# Fitting a nanobody to a DUF2199 protein

An arginine on a β-strand, with a second arginine two places away and phenylalanines nearby, marks this site on a DUF2199 domain-containing protein from Pseudomonadota. The binder is a 116-residue nanobody. All structures and binding effects here are predictions, not experimental results.

Target: METNTGSVLDDPRWHTFNSQGFDCSCGERHVGLFAIHLHHPLGWQGGDDYAADTDLTLDGNFLSSNYCVLDGKFFALRARLPIQMRGAAPKSFMFTVWSSLDRMDFEAFTRDYREGTLNKNNKVRARLVNRVGGFPDSFNLMGTAFQDLDGGPPLLLVHGVQAGVNNEHPMIAEQRNGIGVDRMLELFAAYGHEMRVPVANSN

Starting nanobody: QVQLQESGGGLVQPGGSLRLSCAASGDISSFHLQGWYRQSPGKQRELVATIYNNDFTLHVYSVKGRFTISRENAKNAWYLQMNSLKPEDTGVYYCHADDDDGNDSWGQGTQVTVSS

Predicted starting complex, target first:
């Protein structure tokens, strides 16, 4: 029988994943959700070595764990991209991604983080600047970045509309509506995490 | 609203060059960026290069050093110069523009085939 619910709480695989976990093609056993990290914006060419955030310069090229500058003209910061597990709020499938901001907004965000003046009401236009596996090409997808009062990376909510077809990018719909276990497994598999899901038992 | 039309595609040998052009039916100054995407058979459309209003350009790694995006605002046009072409560059190339509100426009595509 197909499960036809909106909630992962009705999927027995969700309980198993969060208790016993699944063996994974990566060689590990995973119990519960873990974040998928994208390490730099599309377009960074300098390898994965990070400078310290405190060494940020706005001229030329720079990469730290939280900030990226390309040619002194492109400014990006690391952001959280949550996709809600349907019916299990606040549980979310989490990506960390990169979001570009206009220079003034980038400077303001980095100042607020450095000075501890974060404000959840501060929100700015941003663009997702990664291809995210499991989705159509998401580069330049419009969104809004919100500061996190706990000092973590900003939250990115995507909301662009592709012209000519009035179609939402699937990421927009999935962020709004959440995803089920099948989609969770697809997203993990896109990053080399093919889970071995126990066969359903009809006891 | 604004219509985009690609030209310059065709059949070329490996190592050859092509220049793609995108002509817009109206003023492109309202767009935040212009770009080129490609779609290989059986794959999804993917970014190749983008150029922003401040003239920053970004090229994906697989084409960096070989392809160059450029723009002529006075002509409402932008271009993709493709050098040192490889068979894996084969696909349909689409021009793209996106405004400050996140609305985008797409061309109909031009075929590029790299084959010996």
């Amino acid at each position: 029988m197909e499960t036809n619910t909106g909630s992962v709480l009705d999927d027995p695989r969700w309980h198993t994943f969060n208790s016993q976990g699944f063996d994974c093609s990566c060689g590990e056993r995973h119990v519960g959700l873990f974040a998928i990290h994208l390490h730099h914006p599309l377009g960074w060419q300098g390898g994965d070595d990070y400078a310290a955030d405190t060494d940020l310069t706005l001229d030329g090229n720079f990469l730290s764990s939280n900030y990226c500058v390309l040619d002194g003209k492109f400014f990006a910061l690391r952001a959280r991209l949550p996709i809600q597990m349907r019916g299990a709020a606040p549980k979310s499938f989490m990506f960390t991604v990169w979001s570009s901001l206009d220079r003034m907004d980038f400077e303001a965000f980095t100042r607020d983080y450095r000075e501890g003046t974060l404000n959840k009401n501060n929100k700015v236009r941003a663009r997702l600047v990664n291809r995210v596996g499991g989705f159509p090409d998401s580069f330049n997808l419009m969104g809004t970045a919100f500061q996190d009062l706990d000092g973590g990376p900003p939250l990115l909510l995507v909301h662009g509309v592709q012209a000519g077809v009035n179609n939402e990018h699937p990421m927009i719909a999935e962020q709004r509506n959440g995803i089920g276990v099948d989609r969770m497994l697809e997203l993990f598999a896109a990053y080399g995490h093919e889970m071995r899901v126990p066969v359903a038992n009809s006891n | 609203q604004v219509q985009l039309q690609e030209s310059g595609g065709g059949l070329v040998q490996p190592g050859g060059s092509l220049r793609l052009s995108c002509a817009a039916s109206g003023d492109i100054s309202s767009f935040h960026l212009q770009g080129w995407y490609r779609q290989s058979p059986g794959k999804q459309r993917e970014l190749v290069a983008t150029i922003y209003n401040n003239d920053f350009t970004l090229h994906v790694y697989s084409v960096k050093g070989r392809f160059t995006i450029s723009r002529e605002n006075a002509k409402n046009a932008w271009y993709l110069q493709m050098n040192s072409l490889k068979p894996e560059d084969t696909g349909v190339y689409y021009c793209h523009a996106d405004d400050d509100d996140g609305n985008d426009s797409w061309g109909q595509g031009t075929q590029v085939t790299v084959s010996s």

Numbering runs sequentially along each chain, without an antibody scheme. Each variant makes replacements in the nanobody and is compared with the template, the best design so far.

## N54->W/L58->V

What comes of enlarging one CDR2 residue and shrinking another? Predicted affinity is much lower. In the template, N54 hydrogen-bonds to the backbone of target K73, and L58 rests against target G43 and F139. Tryptophan may be too bulky and valine too short, but the variant has no reliable pose to check.

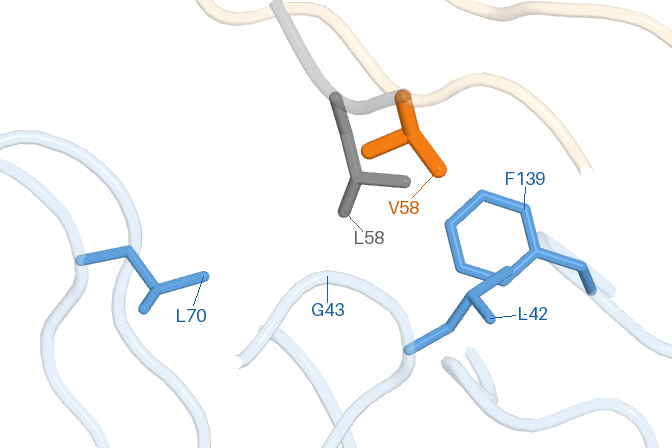
L58->V near target G43 and F139, with the old side chain gray, the new one orange and target residues blue. Each close-up shows one of several predicted models, with close polar atoms joined by dashes; the discussion ignores those that don't recur across predictions.

## T50->N/D104->Y

How do asparagine in CDR2 and tyrosine in CDR3 fare? The calculation disfavors them. Position 50 still only grazes target F139 and N140, while Y104 makes fuller contact with target Q162. Elsewhere, binder H32 leaves target R127 and binder Y52 loses its hydrogen bond to target N140, perhaps outweighing that gain.

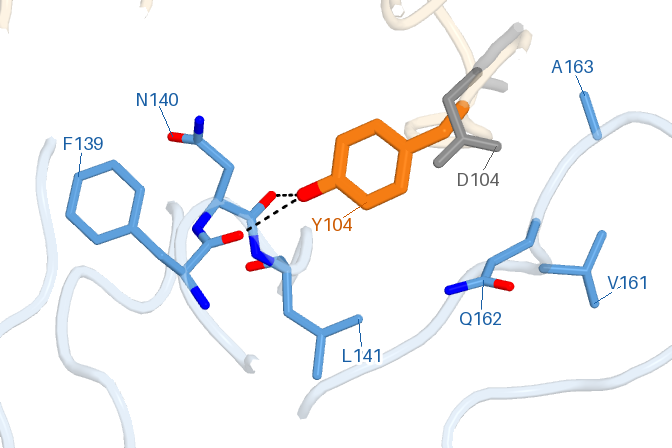
D104->Y near target V161, Q162 and A163.

## Y52->I/F56->H

What happens when both these CDR2 aromatics change? The variant is far less likely to bind, by the model, and cannot be placed confidently. Template Y52 touches target F74 and hydrogen-bonds to N140, while binder F56 lies against target L70, D71, K73 and F74. Isoleucine lacks the hydroxyl, and histidine probably covers this partly hydrophobic patch less well.

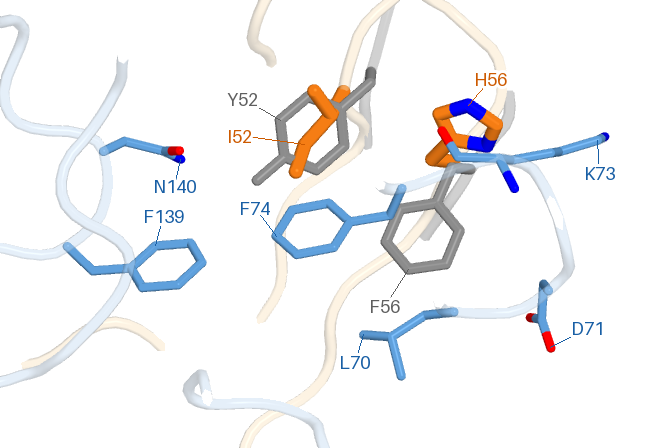
Y52->I/F56->H overlaid on the template pose, near target L70, F74 and N140.

## F56->I/D98->E

How does a branched CDR2 residue combine with a longer CDR3 acid? This pair is expected to reduce affinity sharply, and no dependable pose emerges. Isoleucine removes the flat ring from the target's L70/F74 patch. Glutamate keeps the charge that pairs binder D98 with target R127, but changes its reach. Either could be responsible.

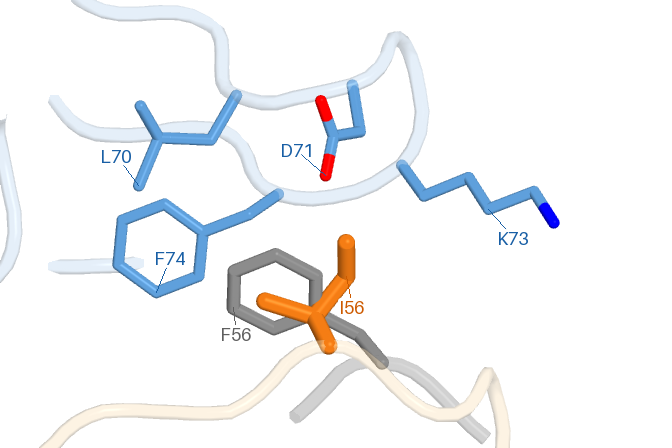
F56->I beside target L70, D71, K73 and F74.

## T50->R/S105->T

What about arginine in CDR2 with threonine in CDR3? The calculation strongly disfavors the variant, leaving its placement uncertain. Template T50 only brushes target F139 and N140, and binder S105 has no consistent partner. Those contacts explain little, though a long, charged arginine might crowd the interface.

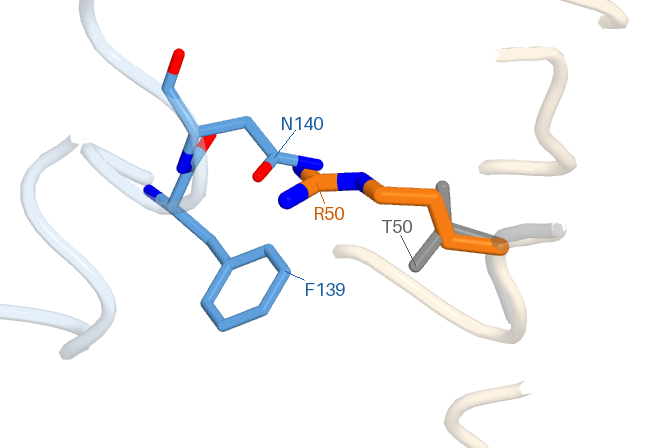
T50->R overlaid on the template pose, near target F139 and N140.

## F56->R/G102->I

How does the design respond to charge at 56 and bulk at 102? Predicted affinity falls steeply, with no trustworthy pose. Arginine puts positive charge where a ring meets target K73 and F74. Isoleucine may also restrict CDR3, where glycine skims target M142 and V161.

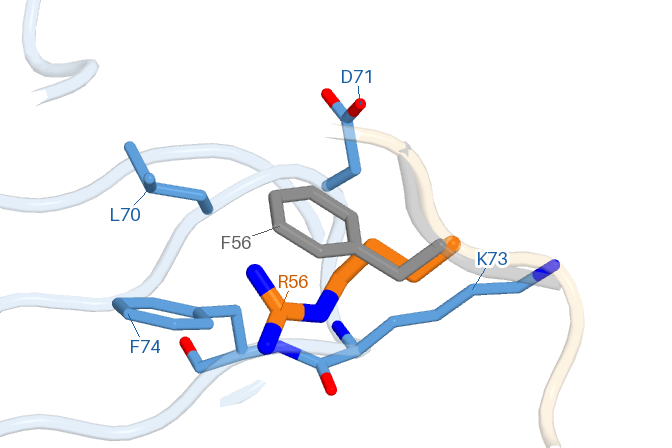
F56->R overlaid on the template pose, near target L70, K73 and F74.

## N54->D/G102->W

What do an acid in CDR2 and tryptophan in CDR3 do? They make binding much less likely, by the model. Aspartate cannot donate asparagine's hydrogen bond to the target K73 backbone. W102 reaches target R125 and M142, but the backbones of binder D99 and D100 lose their bonds to target R127 and R125, respectively, suggesting a disturbed loop.

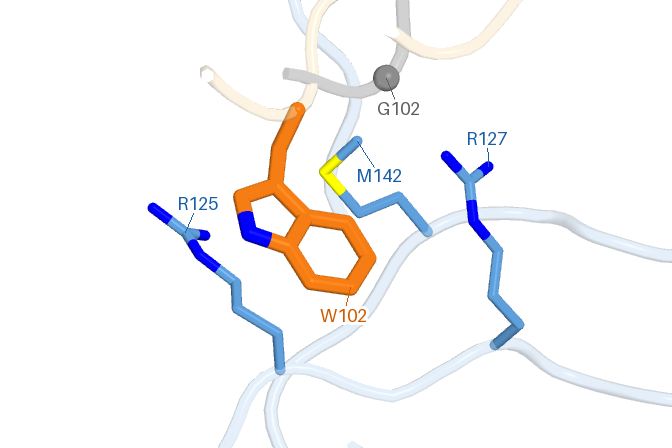
G102->W near target R125, R127 and M142.

## D98->S/D104->N

What follows from neutralizing two CDR3 acids? The calculation favors this variant, which becomes the template. S98 hydrogen-bonds to target R127 in place of the salt bridge, and N104 gives up faint contact with target V161 and Q162.

Binder R45, in the framework, gains a salt bridge to target D137, while binder L47 loses backbone bonds to target R131 and D137. Thinning CDR3's crowded negative charge may help, but neither replacement is tested alone.

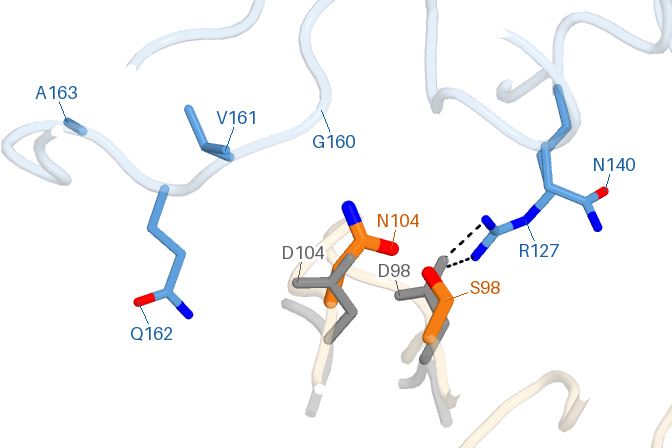
D98->S/D104->N near target R127, V161 and Q162.

## Y52->R/G102->L

How do arginine in CDR2 and leucine in CDR3 compare? Predicted affinity is far lower. R52 still meets target F74, but hydrogen-bonds to the target's S100 instead of N140. L102 leans on target M142 and H159. Binder H32 loses target R127 and the R45 salt bridge disappears, so the new contacts apparently do not compensate.

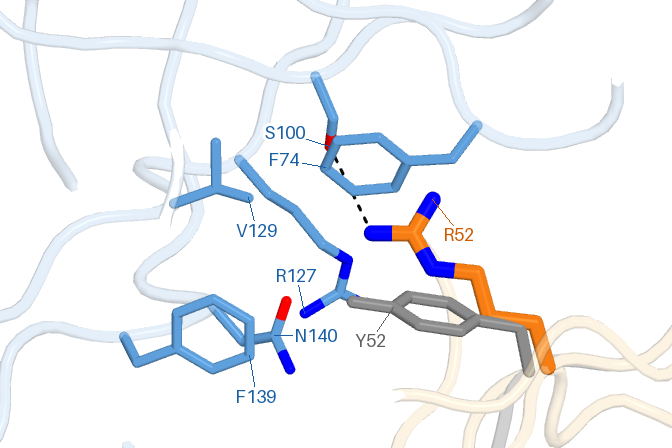
Y52->R near target F74, S100 and N140.

## N54->F/F56->Y

What is the effect of a new ring at 54 and a hydroxyl at 56? The pair is expected to reduce affinity. Y56 keeps phenylalanine's contacts and adds a hydrogen bond to target D71. However, F54 cannot bond to the target K73 backbone, and binder R45 loses its salt bridge. Tyrosine alone might be tolerated.

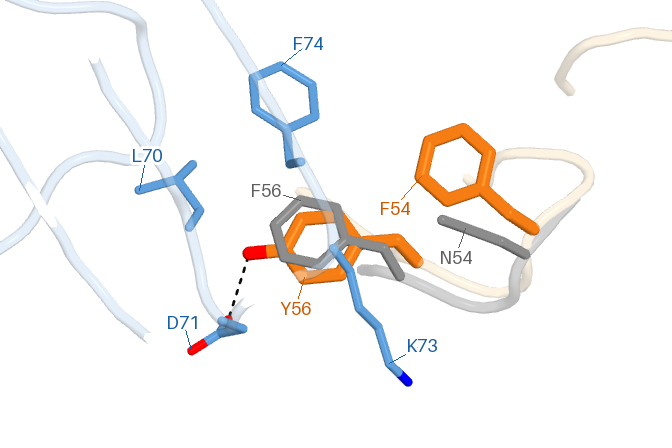
N54->F/F56->Y beside target D71, K73 and F74.

## D100->Y/N103->Y

What happens with two tyrosines in CDR3? They are expected to enhance affinity, and both carry forward into the new template. Y100 lies against target R125, replacing a backbone hydrogen bond. Y103 settles against target V161, which asparagine only brushed. Broad rings suit both arginine's flat face and valine's nonpolar surface, though their separate contributions are unknown.

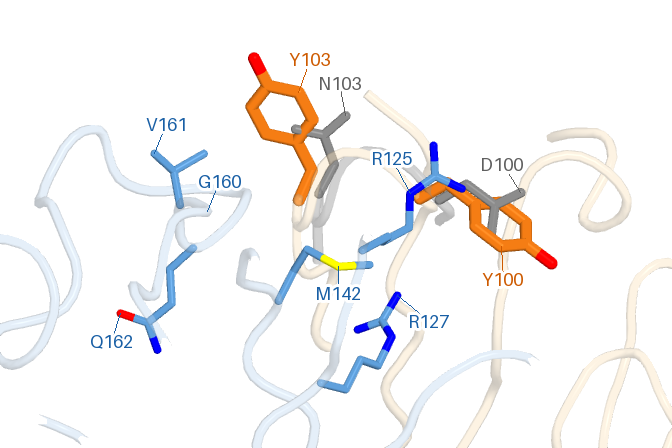
D100->Y/N103->Y near target R125 and V161.

## N54->S/S98->L

How does serine in CDR2 pair with leucine in CDR3? By the model, binding becomes far less likely. S54 keeps the bond to the target K73 backbone. L98 trades the hydrogen bond to target R127 for contact with target N140 and M142. Binder L33 also leaves that arginine while binder Y52 reaches it, and the R45 salt bridge breaks. Losing the polar partner at 98 is a plausible cause.

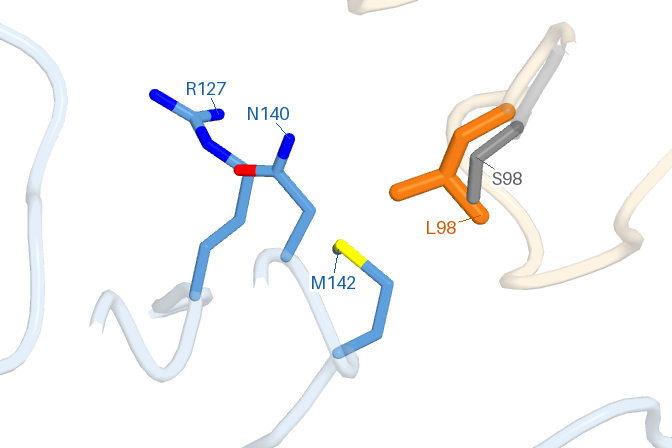
S98->L near target R127, N140 and M142.

## H32->Y/G102->L

What results from larger residues in CDR1 and CDR3? This variant is heavily disfavored by the calculation. Y32 touches target R127 without histidine's hydrogen bond. L102 loses the backbone-to-backbone bond that glycine now makes with target V161, perhaps because the loop needs glycine's flexibility. Binder R45 and W106 both lose target D137, although binder L47 regains a backbone bond there.

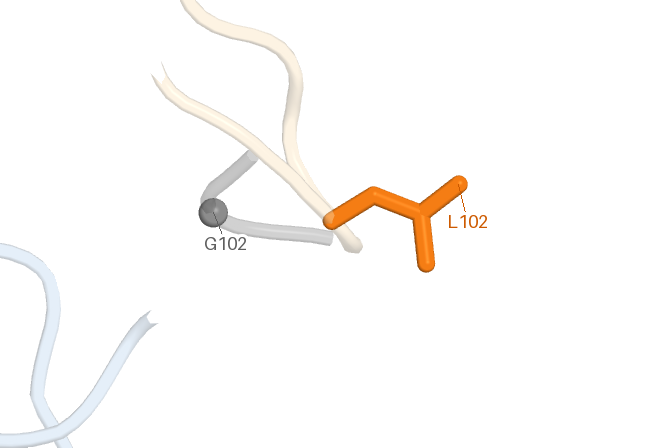
G102->L with the old binder overlaid on the new pose and no target residue close enough to draw.

## F56->V/D101->S

What do smaller residues at 56 and 101 bring? Predicted affinity is much lower. V56 retains target K73 and F74 but no longer reaches L70 or D71. Binder S101, like the aspartate, stays at the fringe near target M142 and H159. The R45 salt bridge also goes. Reduced coverage at 56 seems the likelier explanation.

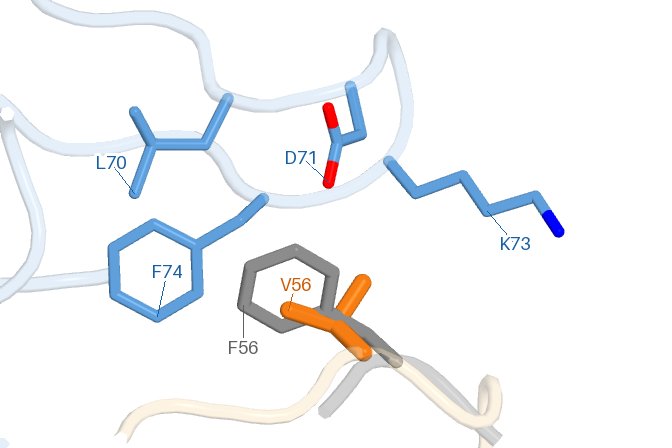
F56->V beside target L70, D71, K73 and F74.

## L58->G/Y100->R

How do glycine in CDR2 and arginine in CDR3 perform? They are expected to reduce affinity greatly, and the pose is unresolved. Glycine removes the side chain touching target G43 and F139. Arginine replaces the ring against target R125 with a like charge, inviting repulsion.

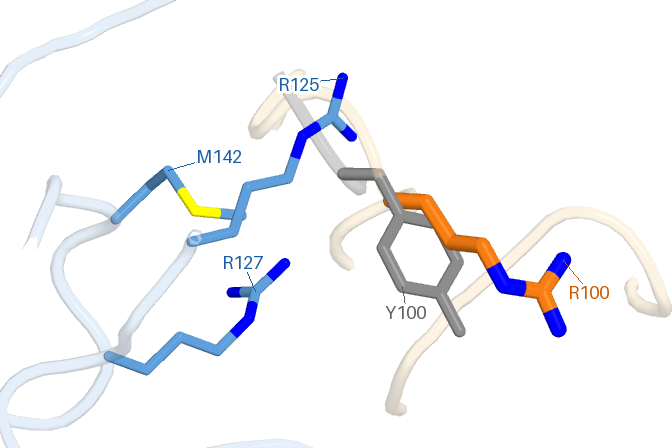
Y100->R near target R125, R127 and M142.

## What this target wants

The best design carries D98->S/D100->Y/N103->Y/D104->N. The calculation favors it strongly over the start, with a confidently predicted interface.

Final nanobody: QVQLQESGGGLVQPGGSLRLSCAASGDISSFHLQGWYRQSPGKQRELVATIYNNDFTLHVYSVKGRFTISRENAKNAWYLQMNSLKPEDTGVYYCHASDYDGYNSWGQGTQVTVSS

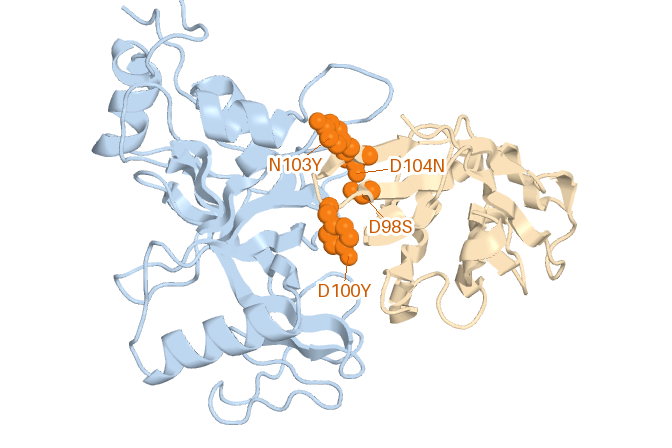
The final complex, with the target pale blue, the binder pale orange and changed side chains as orange spheres.

In CDR2, the predictions favor aromatics at 52 and 56 against target F74, with Y52 also bonding to target N140. They favor a small hydrogen-bond donor at 54 for the target K73 backbone, and leucine at 58 against target F139.

Target R127 is best served by polar H32 and S98, with binder L33 alongside. In CDR3, the model prefers tyrosines at 100 and 103, against target R125 and V161, and glycine at 102. In the final pose, binder G102 and N104 both bond to the target V161 backbone, while framework R45 pairs with target D137.

The predictions argue against removing the six-membered rings at 52 or 56, shortening 58, adding bulk at 102, or placing arginine at 50, 52, 56 or 100. Because every replacement comes paired with another, these preferences remain inferences.